A binder for this site has to cover exposed nonpolar side chains and glycine backbone while accommodating the arginines and glutamates around them. The site belongs to a DUF4783 domain-containing protein from Hymenobacter, and the sequence used may be a single domain of it. Every structure and every effect on binding described here was computed, not measured.

Target: MKRIFATLPLILSINYQSDCKVAANDIQDILNRIINTKEITKFTEHYVSRNDTIYFCFEPSPAYNKQTLQELRHTILKIKNVNYLVYTDKQNESRKPVITFQILELTKTTASVRLGFSIEGVVGNFSLEKKNTWNIRSSEVYEI

Starting minibinder: QTFIQQLREYIASRFGDYEEEAEEVANKIFEFIKKKGADNLSEHDKDTIINYIDYRAEEAEENQ

Backbone model:
């Protein structure tokens, strides 16, 4: 009897926090999946091979609540073992390679993301679903 | 059509005397808009286009 009551508060505390953290972890997994597609790596490989900095930024979206915005600054992206930070405000350096994301939808199992890469003239739209892992369901990538 | 007209004016102004480069960039941009559909351009897409124009104009300035 005493052992059963000792575990209930911990379980409720974990469940309460999972909604806030799941969104941030999911965003990292989703963005890592997108940037490592062949459709995108063909535009980034030159910068990665030279060890040039690529800047990743979020664009504003109605899909972000305050907790999600705070967690977005902890997103780490990885291309060929190189880690990249994601910023929540625009980078103002001219002539730098900046990839922007706009997350239009994020549920527990579905996501919709827009991508822009202006220096390369790329516009992308990605639809993803989560079964065991996040996978791209469809993509449209345009080169200007 | 306000955005399309604004693009034409911005490209011409931003490139100045680099007319050949301006025409090349304009053709690329309007072909992209034709493929995607002008009514399907998000504000994010429009920002990407504007930044692309700026980059190509800076590239033209560097080559001279």
């Amino acid at each position: 009897m005493k052992r059963i009551f000792a575990t209930l508060p911990l379980i409720l505390s974990i469940n309460y926090q999972s909604d806030c953290k799941v969104a941030a972890n999911d965003i990292q997994d989703i963005l890592n999946r997108i940037i490592n597609t062949k459709e995108i790596t063909k535009f980034t490989e030159h910068y990665v091979s030279r060890n040039d900095t690529i800047y990743f930024c979020f664009e504003p979206s109605p899909a972000y609540n305050k907790q999600t915005l705070q967690e977005l600054r902890h997103t780490i992206l990885k291309i060929k073992n190189v880690n990249y930070l994601v910023y929540t405000d625009k980078q103002n350096e001219s002539r730098k390679p900046v990839i922007t994301f706009q997350i239009l939808e994020l549920t527990k199992t579905t996501a919709s993301v827009r991508l822009g890469f202006s220096i390369e003239g790329v516009v992308g739209n990605f639809s993803l679903e989560k079964k065991n892992t996040w996978n791209i369901r469809s993509s449209e990538v345009y080169e200007i | 059509q306000t955005f399309i007209q604004q693009l034409r004016e911005y490209i011409a102004s931003r490139f100045g005397d680099y007319e050949e480069e301006a025409e090349e960039v304009a053709n690329k941009i309007f072909e992209f808009i034709k493929k995607k559909g002008a009514d399907n351009l998000s504000e994010h897409d429009k920002d990407t286009i504007i930044n692309y124009i700026d980059y190509r104009a800076e590239e033209a300035e560097e080559n001279q």

The 64-residue binder met the target with its second and third helices and the loop between them. Each round made swaps in the best design so far and was judged against it.

Round 1, F32Y/Y52Q/E58D, sharply reduced predicted affinity. Binder F32, in helix 2, had rested on target V123, Y142 and I144, while in helix 3 Y52 had covered target G121 and I144 and E58 had paired with target R95. The variant could not be placed reliably, and no single swap could be blamed.

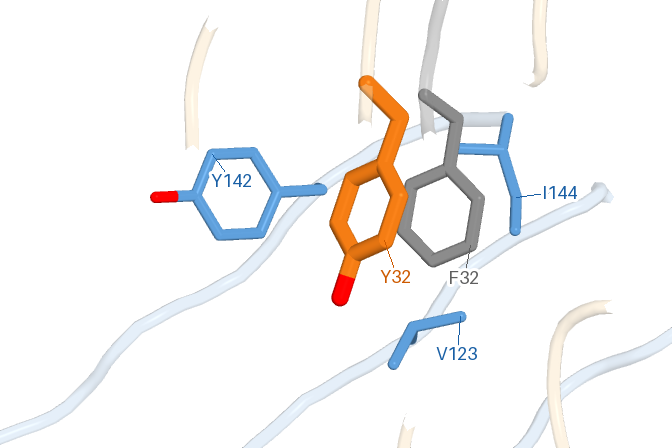
F32Y beside target V123, Y142 and I144, with the old side chain in gray, the new one in orange and target residues in blue. In every panel, a dashed line is a polar contact in that particular model; the description keeps to bonds found in a majority of the models.

With K35R in round 2, predicted affinity rose. The helix 2 lysine had no lasting partner, whereas arginine hydrogen-bonded to the backbone of target E143. Its longer reach and extra donors probably made that bond possible. The swap was kept.

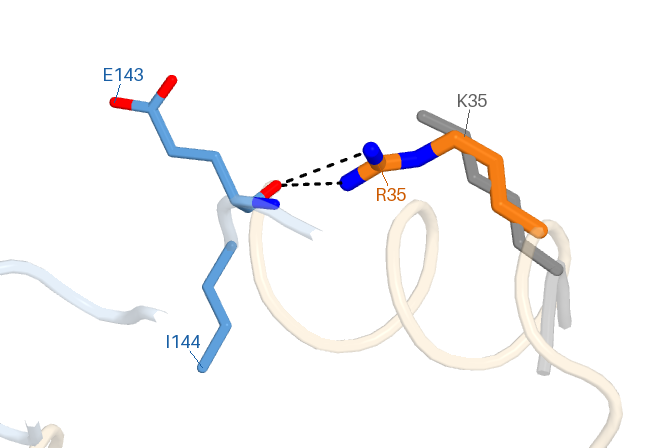
K35R with target E143 and I144.

Round 3 tried F32E/H44Y/T48V, and predicted affinity fell steeply. In helix 3, H44 had hydrogen-bonded to target T100 amid E59, Q102, R114 and L115, and T48 had lain against target S118 and V123, with a backbone hydrogen bond to S118. No dependable complex emerged. A charge in place of F32 was one plausible cause among several.

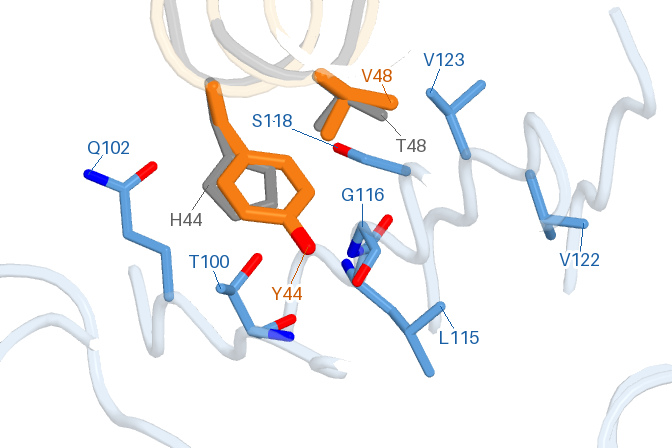
H44Y/T48V laid onto the earlier pose, near target T100, Q102, S118 and V123.

Y52G, in round 4, was predicted to bind far more weakly. It removed the ring covering target G121 and I144, and the binding position became uncertain. Glycine probably left a gap and may also have loosened helix 3.

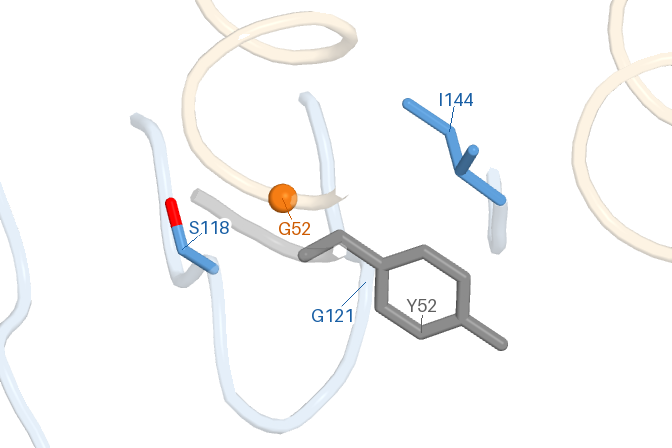
Y52G with target S118, G121 and I144.

In round 5, F30M/I49V/Y52W greatly increased predicted affinity. Position 30 stayed clear of the target, and position 49 only brushed target I144 before and after. Tryptophan kept the contacts with target G121 and I144 and added S118. A broad ring suits the flat surface over a glycine, making W52 the likeliest contributor, though it was not tested alone. All three swaps were carried forward.

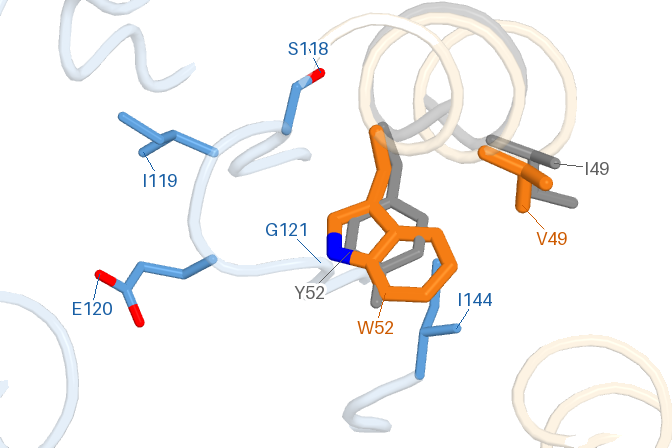
Y52W and I49V with target S118, G121 and I144.

Round 6, I29V, left predicted affinity essentially unchanged. Both side chains merely grazed target I144 from helix 2, so the missing carbon apparently mattered little. I29 stayed.

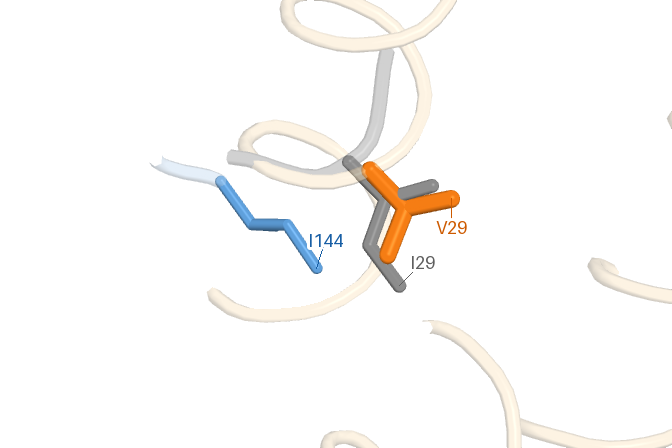
I29V next to target I144.

The predicted effect of F32T/T48S/E58D in round 7 was strongly negative. Each swap shortened a contacting side chain: F32 on the nonpolar patch, T48 on target S118 and V123, and E58 on target R95. With no credible pose for the variant, their shares of the loss remained unknown.

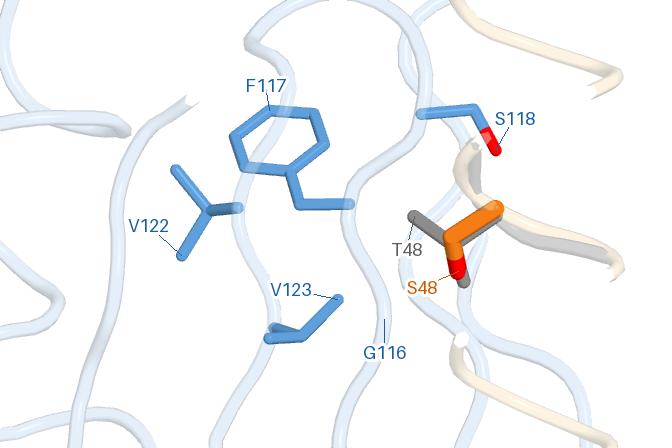
T48S laid onto the earlier pose, near target G116, S118 and V123.

Predicted affinity decreased with S42R in round 8. The loop serine had hydrogen-bonded to target R114. Arginine still touched that residue but lost the bond and brought two positive charges together, which likely outweighed a new salt bridge from binder D45 to target R114.

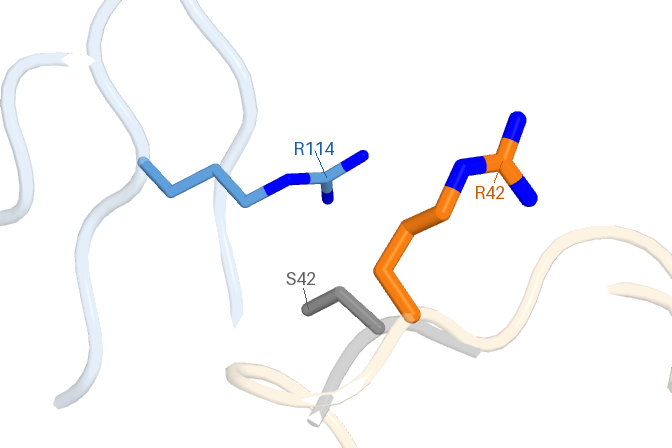
S42R facing target R114.

Round 9, E62Y, made no clear difference to predicted affinity. Near the end of helix 3, a salt bridge with target R95 gave way to a ring lying against the same arginine. Either interaction seemed acceptable, and E62 remained.

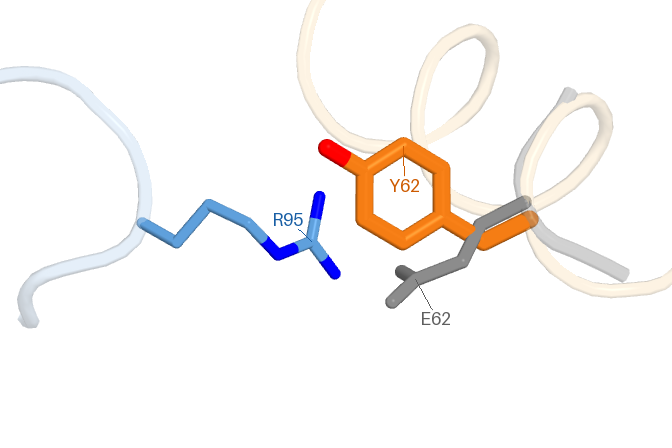
E62Y alongside target R95.

K36L/N51K/Y55F in round 10 was predicted to bind about as tightly as the best design so far. Leucine kept target Y142 but lost V123, lysine made fuller contact with target S118, and phenylalanine kept target I119 but lost R95. Binder D45 also paired with target R114. Gains and losses may have cancelled, and the swaps were not adopted.

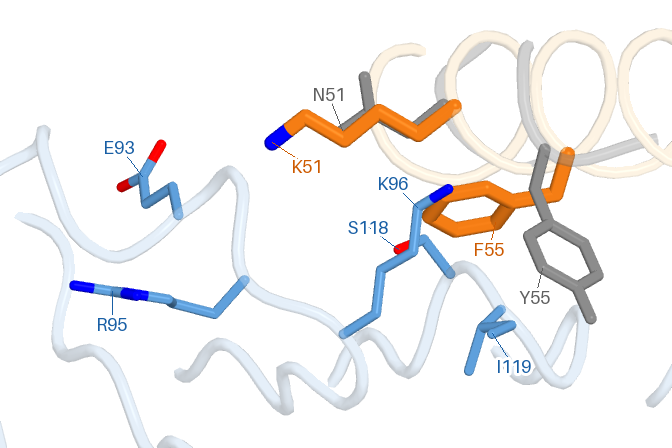
Y55F and N51K with target R95, S118 and I119.

In round 11, D45A caused a large fall in predicted affinity. The helix 3 aspartate had pressed against target V123, which alanine scarcely reached. Other binder contacts vanished too: K36 with target V123, H44 with target T100, and the hydrogen bond from S42 to target R114. The aspartate may therefore have helped position its neighbours.

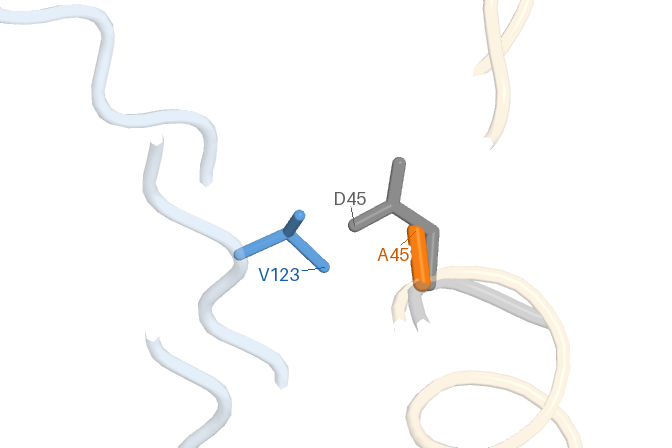
D45A beside target V123.

F32I, in round 12, was expected to reduce affinity severely. The binder no longer settled convincingly on the target. Isoleucine is nonpolar too, so the result suggested that target V123, Y142 and I144 needed the reach and flat face of phenylalanine.

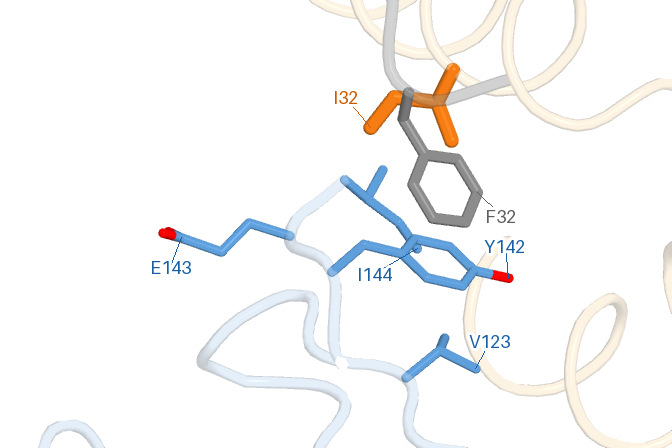
F32I with target V123, Y142 and I144.

Round 13 introduced H44L, and predicted affinity increased. Leucine stayed against target T100, R114 and L115, giving up the hydrogen bond to T100 and the contact with target E59. Elsewhere, binder E58 gained a salt bridge with target R95, while S42 lost its bond to target R114 and D47 approached the like-charged target E59. Nonpolar packing at position 44 may have been worth more than the histidine's hydrogen bond. L44 was retained.

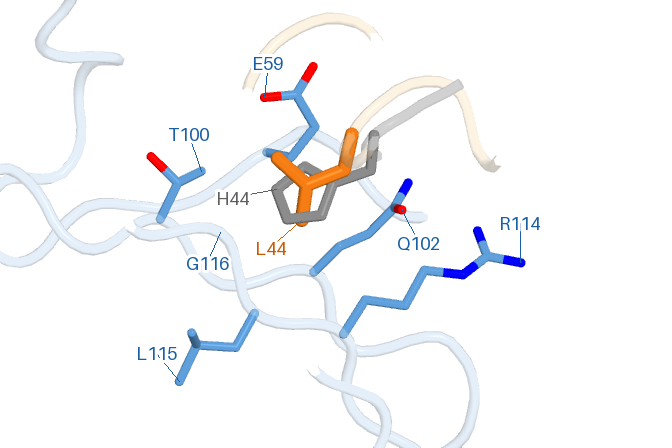
H44L among target E59, T100, R114 and L115.

Predicted affinity held level with E58D in round 14. Glutamate had hydrogen-bonded to target S94 and paired with target R95, both of which the shorter aspartate hardly reached, while binder L44 picked up target E59. The bonds seemed dispensable, pointing toward the other swaps in rounds 1 and 7, although the backgrounds differed. E58 stayed.

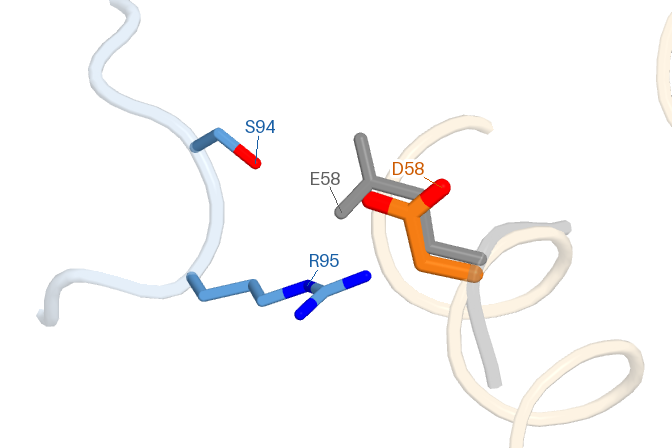
E58D near target S94 and R95.

With F32L in round 15, predicted affinity fell a long way. Leucine held target Y142 and I144 but missed V123. Binder K36 came close to the similarly charged target R114, which also paired with binder D45. As with isoleucine, a smaller aliphatic group apparently could not span the patch.

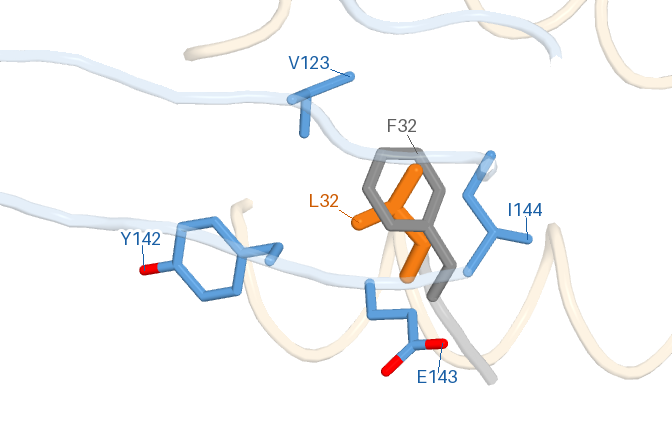
F32L against target V123, Y142 and I144.

Round 16, K28Y/D45V/D54Q, had a strongly negative predicted effect. K28 in helix 2 had leaned on target I144 and D45 on target V123, whereas D54 in helix 3 had no regular partner. The pose was unresolved. Losing D45 fitted round 11, but the other swaps could have contributed.

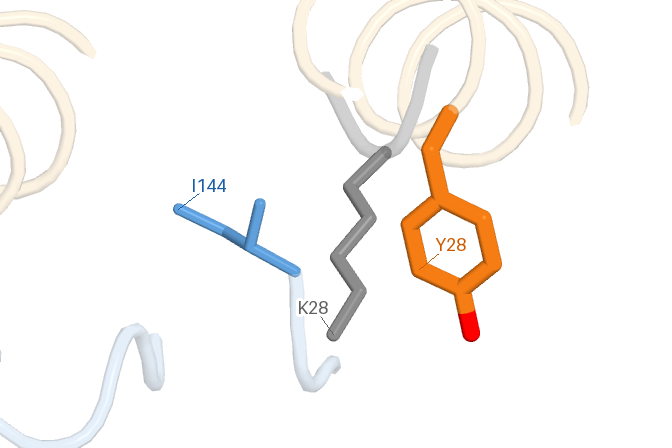
K28Y laid onto the earlier pose, beside target I144.

K28D/F32T/Y55K in round 17 was predicted to bind much more weakly. It altered the side chains on target I144, and put a positive charge where Y55 had lain against target R95 and I119. No trustworthy arrangement was found. Given the single swaps at position 32, F32T might have sufficed to cause the loss.

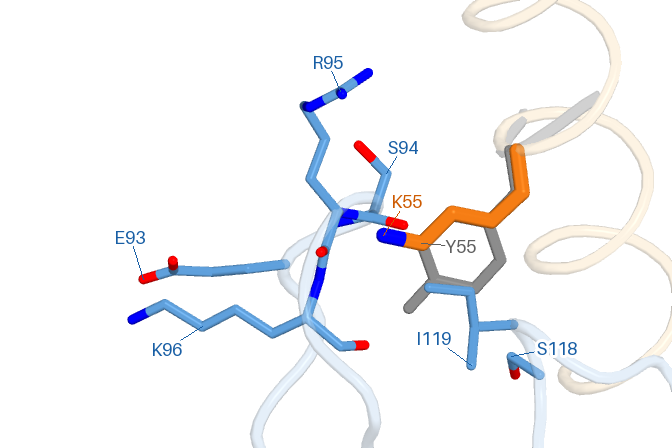
Y55K laid onto the earlier pose, near target R95, S118 and I119.

In round 18, T48L lowered predicted affinity dramatically. Threonine had fitted against target G116, S118 and V123, and the leucine variant found no secure placement. So close to the target's backbone, there was probably no room for a longer side chain.

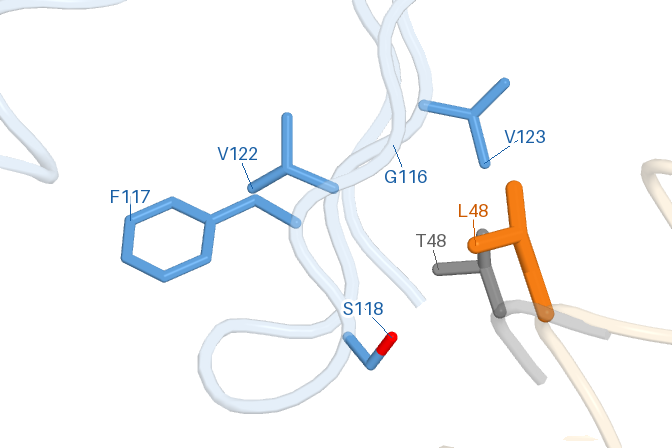
T48L laid onto the earlier pose, by target G116, S118 and V123.

Round 19, R35Y/N51Y/Y55S, brought a large decrease in predicted affinity. The binder shifted, losing the hydrogen bonds from R35 to target E143 and from N51 to target N92, along with the contacts of Y55, K36 and D45. Y35 instead met target V82 and N51, the latter through a backbone hydrogen bond, while binder S55 and, faintly, Y51 touched target R73. Which swap drove the move was unclear.

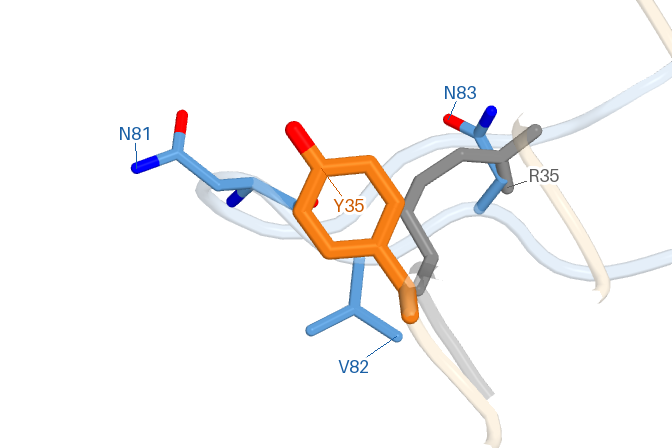
R35Y near target N81, V82 and N83, with the old binder laid onto the new pose.

The best design overall came from round 13 and carried F30M/K35R/H44L/I49V/Y52W. It was predicted to bind far more tightly than the starting binder, with a confidently modelled interface.

Final sequence: QTFIQQLREYIASRFGDYEEEAEEVANKIMEFIKRKGADNLSELDKDTVINWIDYRAEEAEENQ

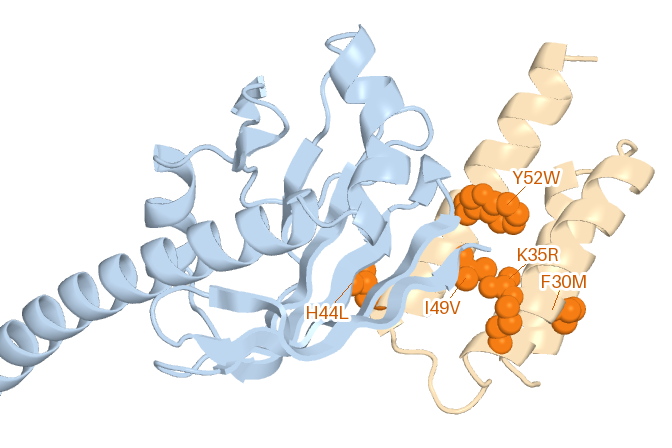
The final complex, with the target in pale blue, the binder in pale orange and side chains that differ from the start as orange spheres.

For this target, the predictions favored two aromatic anchors: phenylalanine at binder position 32 across target V123, Y142 and I144, and a large ring at 52, with tryptophan in the best design, over target S118, G121 and I144. Beside them, they favored a compact threonine at 48, aspartate at 45 against target V123, leucine at 44 against target T100, R114 and L115, and arginine at 35 to reach the backbone of target E143. Positions 29, 58 and 62 tolerated the swaps tried alone, so the salt bridges to target R95 appeared optional. The changes to avoid were losing the ring at 32 or 52, lengthening 48, trimming 45 to alanine, and placing a positive charge at 42 next to target R114.